The target is a WYL domain-containing protein from Gammaproteobacteria.

Target sequence: MIERYLRRVLVLAHPYRLVEIEREGPRRRQSCCEARYFNLVDNRKNLIAGFDAWMAGRSFFGYFRYSPQGDLIERRTFPIDSWQF

Starting nanobody binder, numbered sequentially along the chain: QVQLVESGGGSVQAGGSLRLSCAASGSISGFDWVGWFRQAPGKEREGVAALDLVDNTRYYANSVKGRFTVSLDNAKNTVYLQMNSLKPEDTALYYCAALRVDIDYSHDFDVDLYWGQGTQVTVSA

The two are predicted to dock like this:
């Protein structure tokens, strides 16, 4: 579900792949949020970007985008499904 | 923590108007979204109107576009839903919601979604 929304809002160049990863530790969510973590890699497995994606109450979806160096470069929040854009 | 309290619900005949209010007990400065959802008996909760607090974009469900208006009064810390040209199918329990997304330097983040108790809107034919 989260990966589907993330793919829908991202524009991915042909050689890039979104790969789910395991993250531990510093994430803390109150009871209303689910998170999944991804790396965007090229065809040589070089890290292009990292994504921490989340969903709250089937009402909102969002993500944080990180550079290969780990810097936060973008954050976005979207309402889900029932809304006009 | 923030508490949301809805008011302004009631009964009205089709074609009438109502204005819902959602007072926040604390500042919603720094929140990402505020909005209105509704749930009719036997149906899933659906989004009605929302305001993106970062860029002030307003969003509406197709079924209410042109009839409903969401707004915010920053001085009163209150979100409004103006409902015009009401129809029986607008009958539902209306909820205010607010979303806050925080992130720290360690990239630990919190997503908080707050809900009000709901206010009933009933539209008679």
């Amino acid at each position: 579900m989260i990966e589907r929304y993330l793919r829908r809002v991202l524009v991915l160049a042909h050689p890039y792949r979104l790969v789910e990863i395991e993250r531990e530790g510093p994430r803390r969510r109150q009871s209303c949020c689910e998170a999944r973590y991804f790396n965007l890699v090229d065809n040589r497995k070089n890290l292009i970007a990292g994504f921490d994606a989340w969903m709250a109450g089937r009402s909102f979806f969002g993500y944080f985008r990180y550079s290969p160096q780990g810097d936060l470069i973008e954050r976005r929040t979207f309402p889900i499904d029932s809304w006009q854009f | 923590q923030v508490q949301l309290v809805e008011s302004g619900g009631g009964s009205v005949q089709a074609g009438g108007s109502l204005r819902l209010s959602c007072a926040a007990s604390g500042s919603i400065s720094g929140f990402d979204w505020v909005g209105w959802f509704r749930q009719a008996p036997g149906k899933e909760r659906e989004g009605v109107a929302a305001l993106d607090l970062v860029d002030n974009t307003r969003y509406y469900a197709n079924s209410v576009k042109g009839r409903f208006t969401v707004s915010l009064d920053n001085a009163k810390n209150t979100v409004y839903l103006q409902m015009n040209s009401l129809k029986p199918e607008d009958t539902a329990l209306y909820y205010c919601a607010a979303l806050r997304v925080d992130i720290d330097y360690s990239h630990d983040f919190d997503v908080d979604l707050y809900w009000g108790q709901g206010t009933q809107v009933t539209v008679s034919a």

All structures and binding outcomes described here are computed, and none has been measured.

## Trial 1

L99W/D102Q makes the modelled interaction much weaker than that of the starting design, the current lead. In the binder's CDR3, L99 rests against target W54 and F60, while D102 only grazes target R75. The variant cannot be placed reliably, so its contacts are unknown. Tryptophan may be too bulky between the aromatic rings.

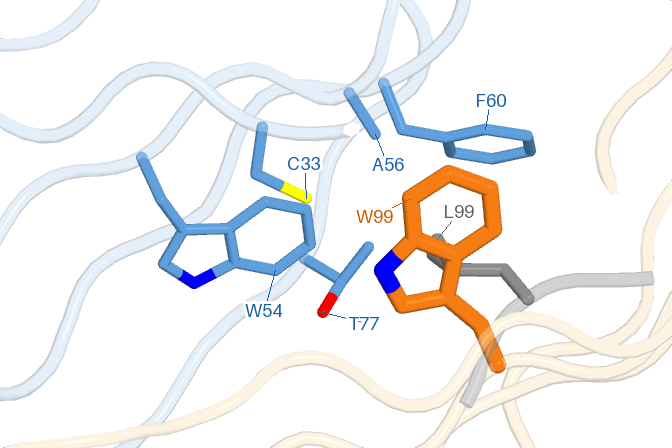
L99W near target W54 and F60, with the old side chain gray, the new one orange and target residues blue. In every panel, a dashed line is a polar contact in that particular model; the text follows the consensus of the predictions, so the two can differ.

## Trial 2

With D32G/L99M, the modelled interaction weakens sharply, and no dependable pose emerges. Glycine removes the carboxylate through which binder D32, in CDR1, forms a salt bridge with target R75. Methionine keeps position 99 hydrophobic but lacks leucine's branched shape. Either change could be responsible.

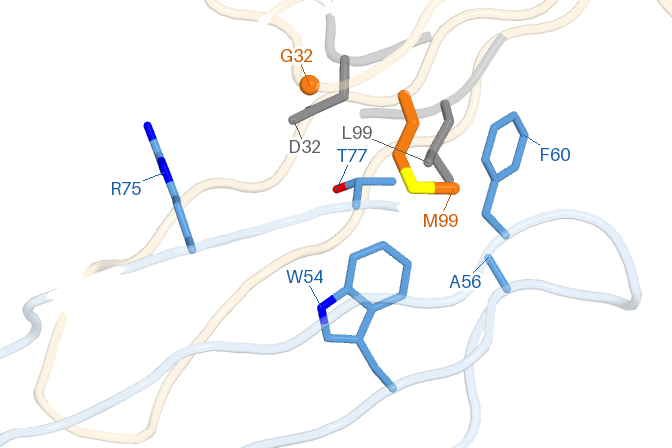
L99M and D32G with target W54, F60 and R75.

## Trial 3

L99W/S106F also gives a far weaker modelled interaction and an uncertain pose. Binder S106, in CDR3, has only a glancing contact with target P26. Tryptophan at 99 has now fared badly with two different partners, which casts suspicion on it without isolating it.

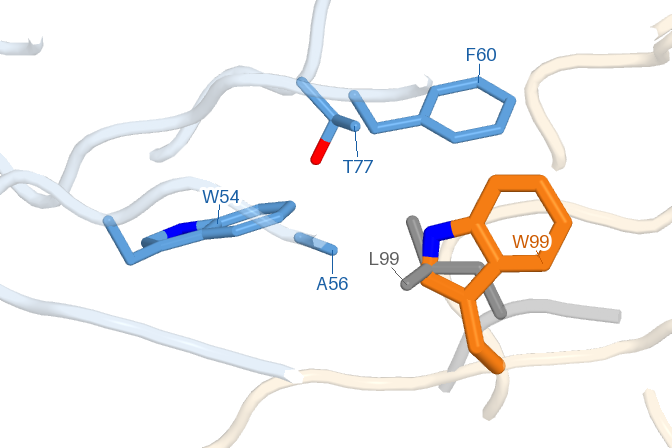
L99W beside target W54, A56, F60 and T77.

## Trial 4

The CDR3 pair H107I/L113Y leaves the modelled interaction much weaker. In the current lead, binder H107 lies against target Y66, and binder L113 against target C32, A56 and F60. Tyrosine might crowd the latter site, but there is no trustworthy pose in which to check.

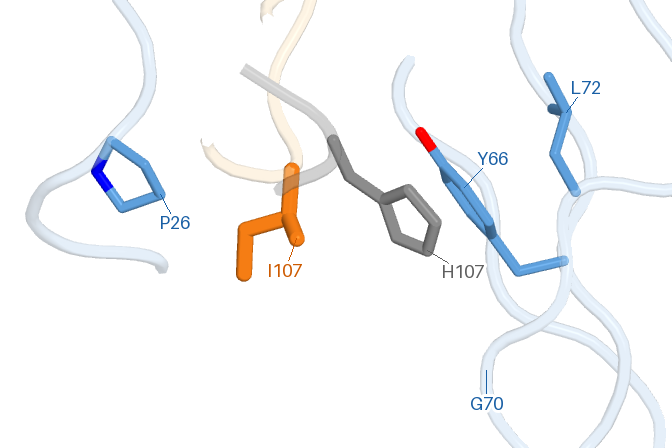
H107I near target Y66 and L72, with the variant laid onto the earlier design's pose.

## Trial 5

H107R/D110Q strengthens the modelled interaction and becomes the current lead. Binder R107 keeps histidine's contact with target Y66 and adds a salt bridge to target D52, though it also lies against the like-charged target R23. Binder D110 only brushes target residues 28–30, and Q110 makes no lasting contact. The salt bridge is the likeliest source of the gain, although the mutations are not separated.

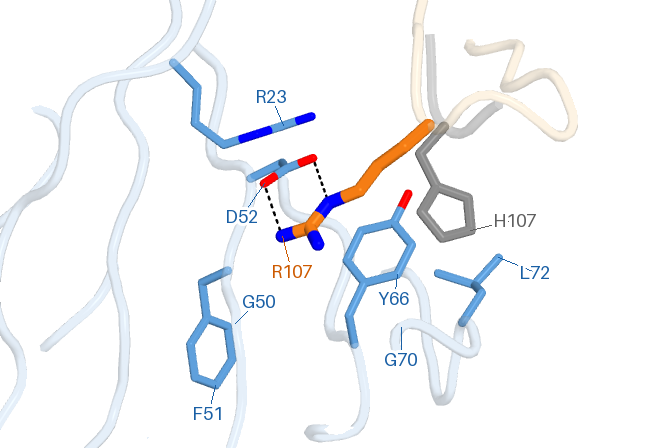
H107R among target R23, D52 and Y66.

## Trial 6

After the CDR2 mutations V54R/Y59L, the modelled interaction is stronger, and both are carried forward. Binder L59 trades tyrosine's contact with target F85 for packing on target P79, S82 and W83. Binder V54 has no steady partner, and R54 sits near target R75, a like charge that does not explain a gain. Binder Q110 also picks up a hydrogen bond to the backbone of target R29, so the benefit may be partly indirect.

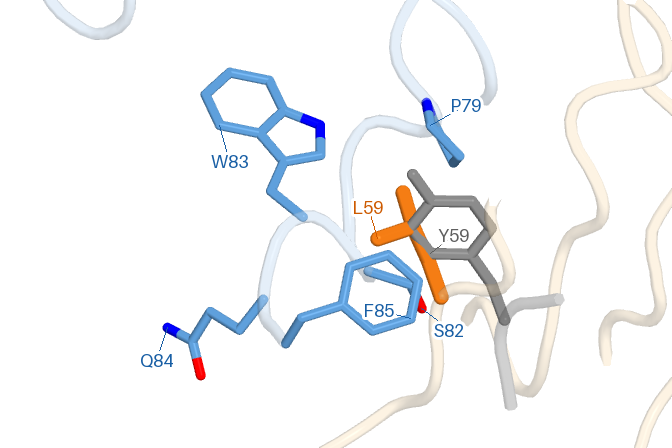
Y59L with target P79, S82, W83 and F85.

## Trial 7

D32L/D102Y yields a weaker modelled interaction than the current lead. Binder L32 touches target T77 but cannot keep the salt bridge to target R75, and binder Y102 finds no stable partner. Both mutations remove an acid near R75, suggesting that negative charge is useful there.

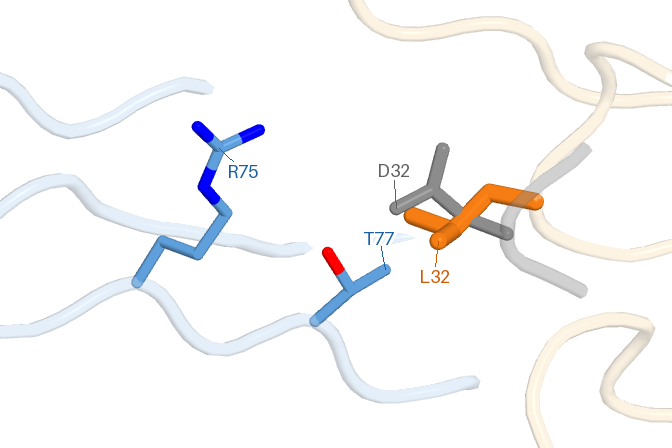
D32L beside target R75 and T77.

## Trial 8

Under L59F/L99M, the modelled interaction becomes much weaker. Binder F59 keeps target P79 and W83 and exchanges S82 for F85. Binder M99 retains target W54 and F60 and also reaches T77. These contacts do not account for so large a loss, though methionine at 99 is shared with trial 2.

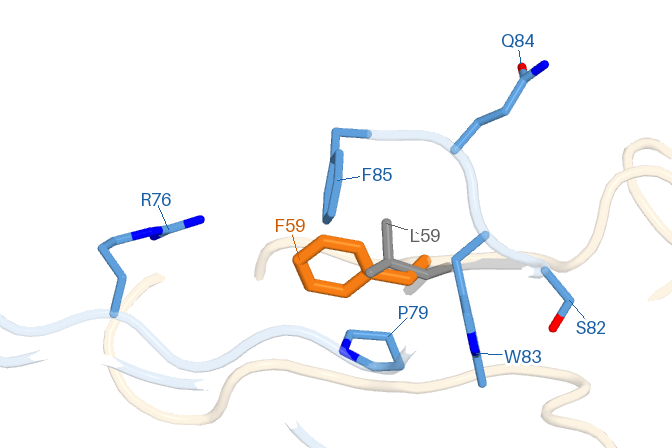
L59F with target P79, W83 and F85.

## Trial 9

L59M/V111M greatly weakens the modelled interaction. Binder M59 holds target P79 and W83 but loses S82. In CDR3, M111 keeps valine's packing on target C33 and W54 and adds a backbone hydrogen bond to target Q30, while neighbouring binder Q110 loses its hold on target R29. The longer side chain may disturb the loop.

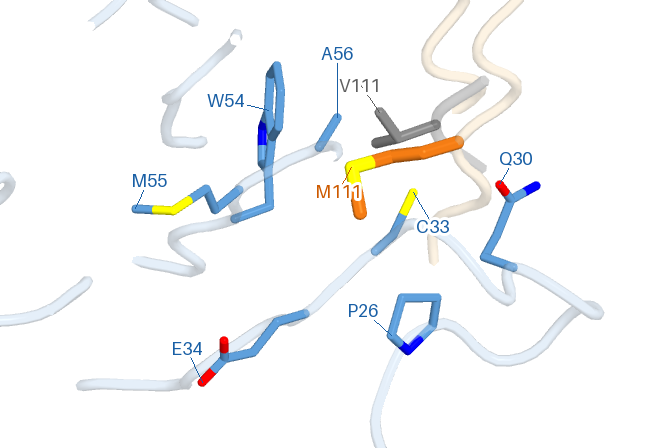
V111M near target Q30, C33 and W54.

## Trial 10

For L99H/Q110N, the modelled interaction is far weaker. Binder H99 still meets target W54 and F60, plus T77, but puts a polar ring on a hydrophobic surface, and binder L113 loses target A56. The shorter N110 gives up glutamine's hydrogen bond and packing with target R29. Both mutations could contribute.

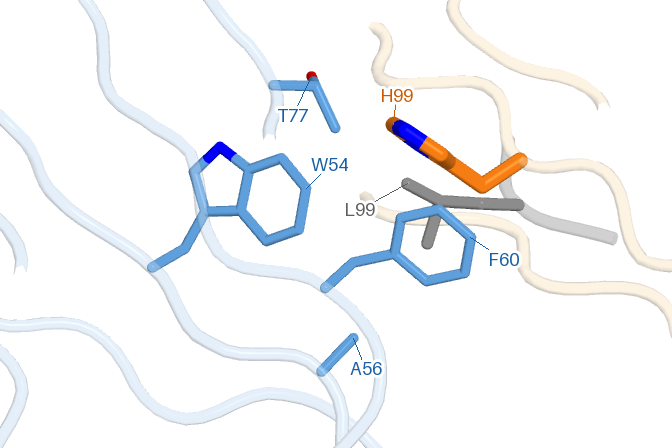
L99H beside target W54, F60 and T77.

## Trial 11

F109N/L113D shifts the pose and leaves a much weaker modelled interaction. Binder F109, in CDR3, packs against target P26, W54 and F64; asparagine keeps only F64 of these, while hydrogen bonding to target R28 and Y66. Binder D113 loses target C32 and F60, keeps A56 and bonds to the G57 backbone. The new polar contacts apparently cannot replace the hydrophobic packing.

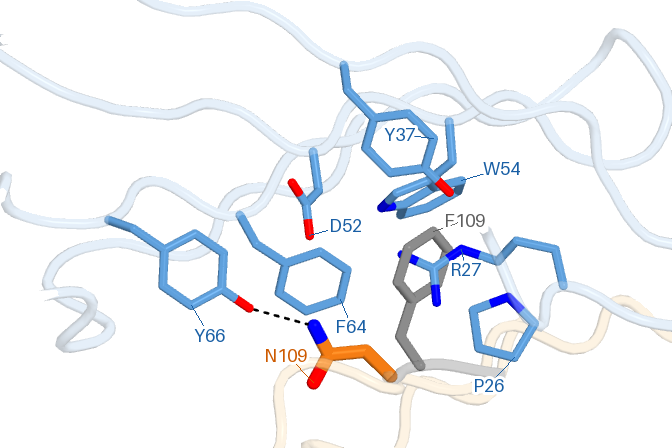
F109N with target P26, W54, F64 and Y66.

## Trial 12

A large weakening of the modelled interaction follows L59Y/F109L. Binder Y59 contacts target P79, W83 and F85, losing S82. Binder L109 still touches target W54 and F64 but no longer P26, and Q110 next to it leaves target R29. Since tyrosine is the starting residue at 59, the lost aromatic ring at 109 is the likelier cause.

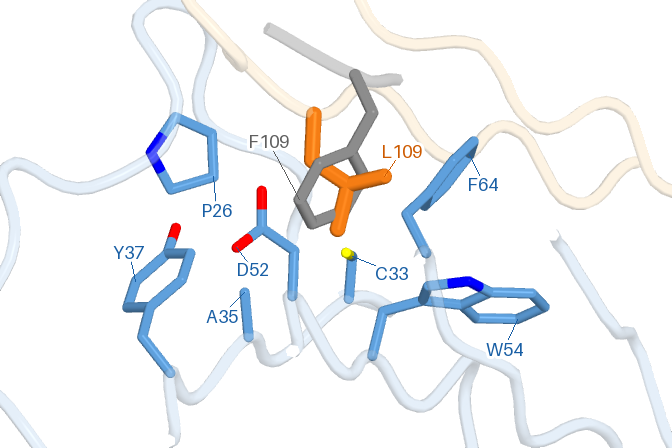
F109L near target P26, W54 and F64.

## Trial 13

With V101Q/F109R, the modelled interaction is much weaker and the pose moves. In CDR3, V101 packs on target W54 and F64 and makes a backbone hydrogen bond to target R75. Glutamine keeps only F64 and instead bonds to target D52 and Y66. Binder R109 leaves the aromatic pair and forms a salt bridge with target D52, close to the positive R23. Both positions thus abandon target W54, probably at a high cost.

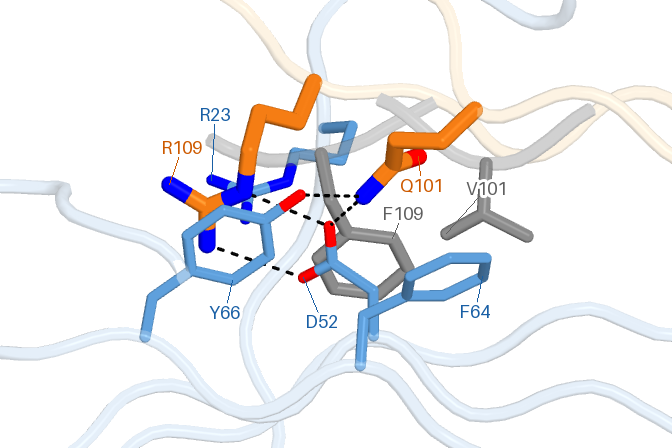
F109R and V101Q with target R23, D52, F64 and Y66, the old binder laid onto the new pose.

## Trial 14

V101P/R107H/Q110D weakens the modelled interaction. Binder P101 preserves packing on target W54 and F64 but, lacking a backbone NH, loses the hydrogen bond to target R75. The other two mutations undo trial 5: binder H107 keeps target Y66 and bonds to the G70 backbone but forfeits the D52 salt bridge, and binder D110 moves from target R29 to Q30. Either the proline or the reversal could explain the decline.

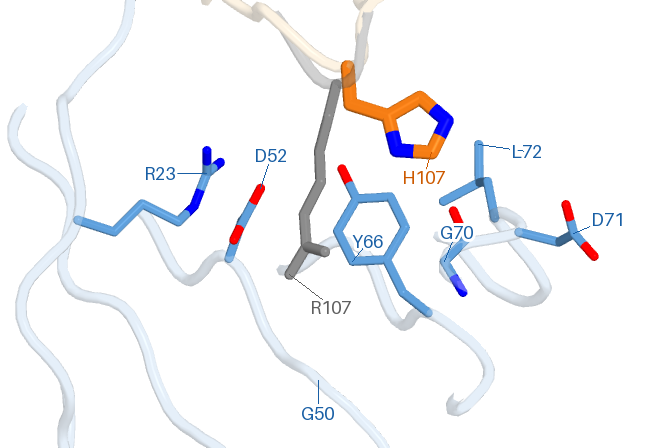
R107H near target D52, Y66 and G70.

## Trial 15

T57S/L99F/V101P produces a far weaker modelled interaction, with no credible pose. Binder T57, in CDR2, has no regular target contact, whereas L99 and V101 both rest on target W54. The drop exceeds that of trial 14, which also carries the proline, hinting that phenylalanine fits poorly at 99.

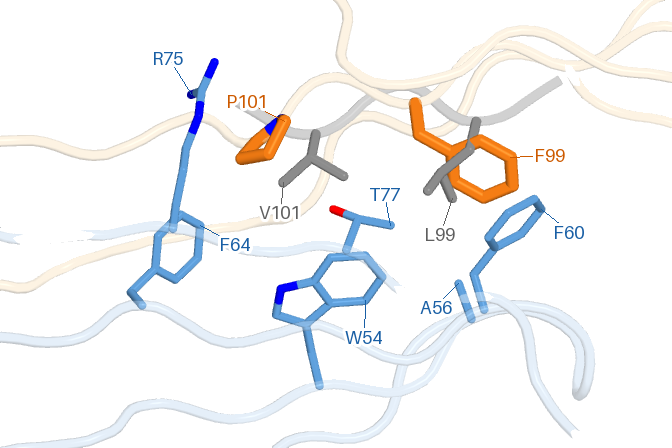
V101P and L99F with target W54, F60, F64 and R75.

## Trial 16

The modelled interaction grows stronger with W33M/L59Y/S106D, which becomes the current lead. In CDR1, M33 keeps tryptophan's packing on target F60, T77 and P79 and adds F78, though the hydrogen bond to the T77 backbone goes. Binder A97 now meets target F60, perhaps because the slimmer methionine allows a closer fit. Binder Y59 retains target P79 and W83, and binder D106, unlike serine, just reaches the positive target R27. No single mutation can be credited.

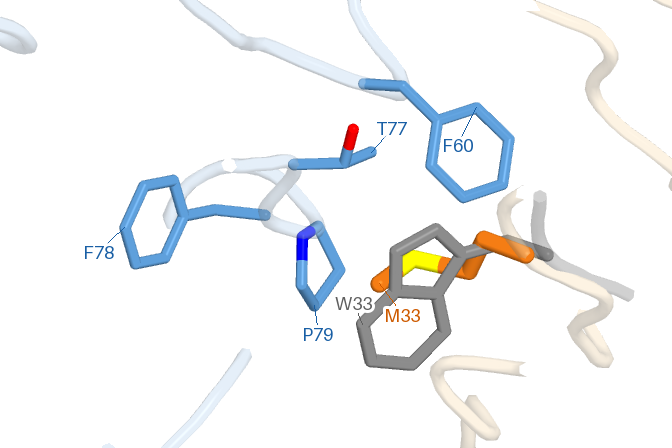
W33M against target F60, T77, F78 and P79.

## Trial 17

I103L/D108N, both in CDR3, leaves the modelled interaction about the same, and the current lead stays. Binder L103 keeps target F64 but loses L72, while N108 drops aspartate's contact with target R27. Neither lost contact appears essential.

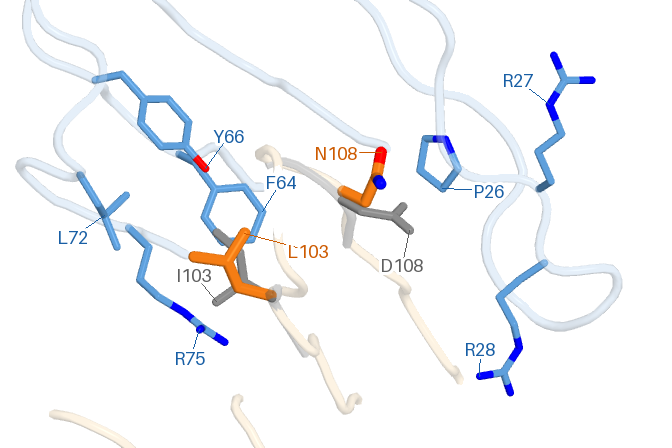
I103L and D108N with target R27, F64 and L72.

## Trial 18

D55Y/I103L/D108N likewise brings no appreciable change in the modelled interaction and is not kept. Binder L103 again loses target L72, and N108 only skims target P26 and R27. In CDR2, D55 has no persistent contact, whereas Y55 packs on target R76 and hydrogen bonds to the R75 backbone. Comparison with trial 17 isolates D55Y and shows no clear benefit from these additions.

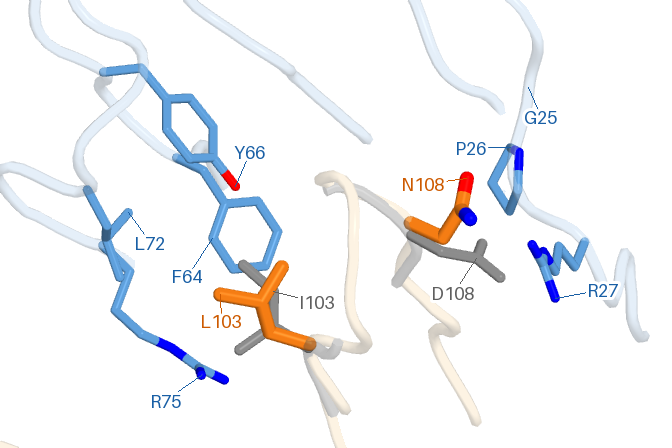
I103L and D108N near target P26, R27, F64 and L72.

## The final design and what the target favors

The best design overall is that of trial 16, with a modelled interaction much stronger than the start and a confidently predicted interface. It carries W33M/V54R/S106D/H107R/D110Q, position 59 having returned to tyrosine.

Final sequence: QVQLVESGGGSVQAGGSLRLSCAASGSISGFDMVGWFRQAPGKEREGVAALDLRDNTRYYANSVKGRFTVSLDNAKNTVYLQMNSLKPEDTALYYCAALRVDIDYDRDFQVDLYWGQGTQVTVSA

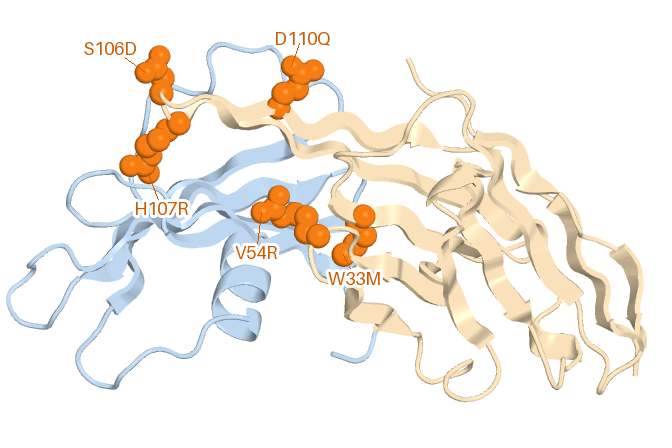
The final complex, with the target pale blue, the binder pale orange and side chains that differ from the start as orange spheres.

The predictions favor hydrophobic cover over the target's aromatic strand residues W54, F60 and F64. Binder L99, V101, F109, V111 and L113 supply it, with compact, branched side chains at all but 109, where an aromatic ring appears preferred. Every variant altering these positions has a weaker modelled interaction, although each carries other mutations too.

Around this core, the predictions favor an acid at binder 32 for target R75, arginine at binder 107 for target D52 and Y66, and methionine at binder 33 along target F60 and T77–P79. Tyrosine and leucine at binder 59 both occur in improved designs, packing on target P79 and W83, while binder 55, 103 and 108 tolerate the changes tried. The main things to avoid are enlarging or reshaping the core side chains, exchanging their packing for polar contacts, and removing either salt bridge.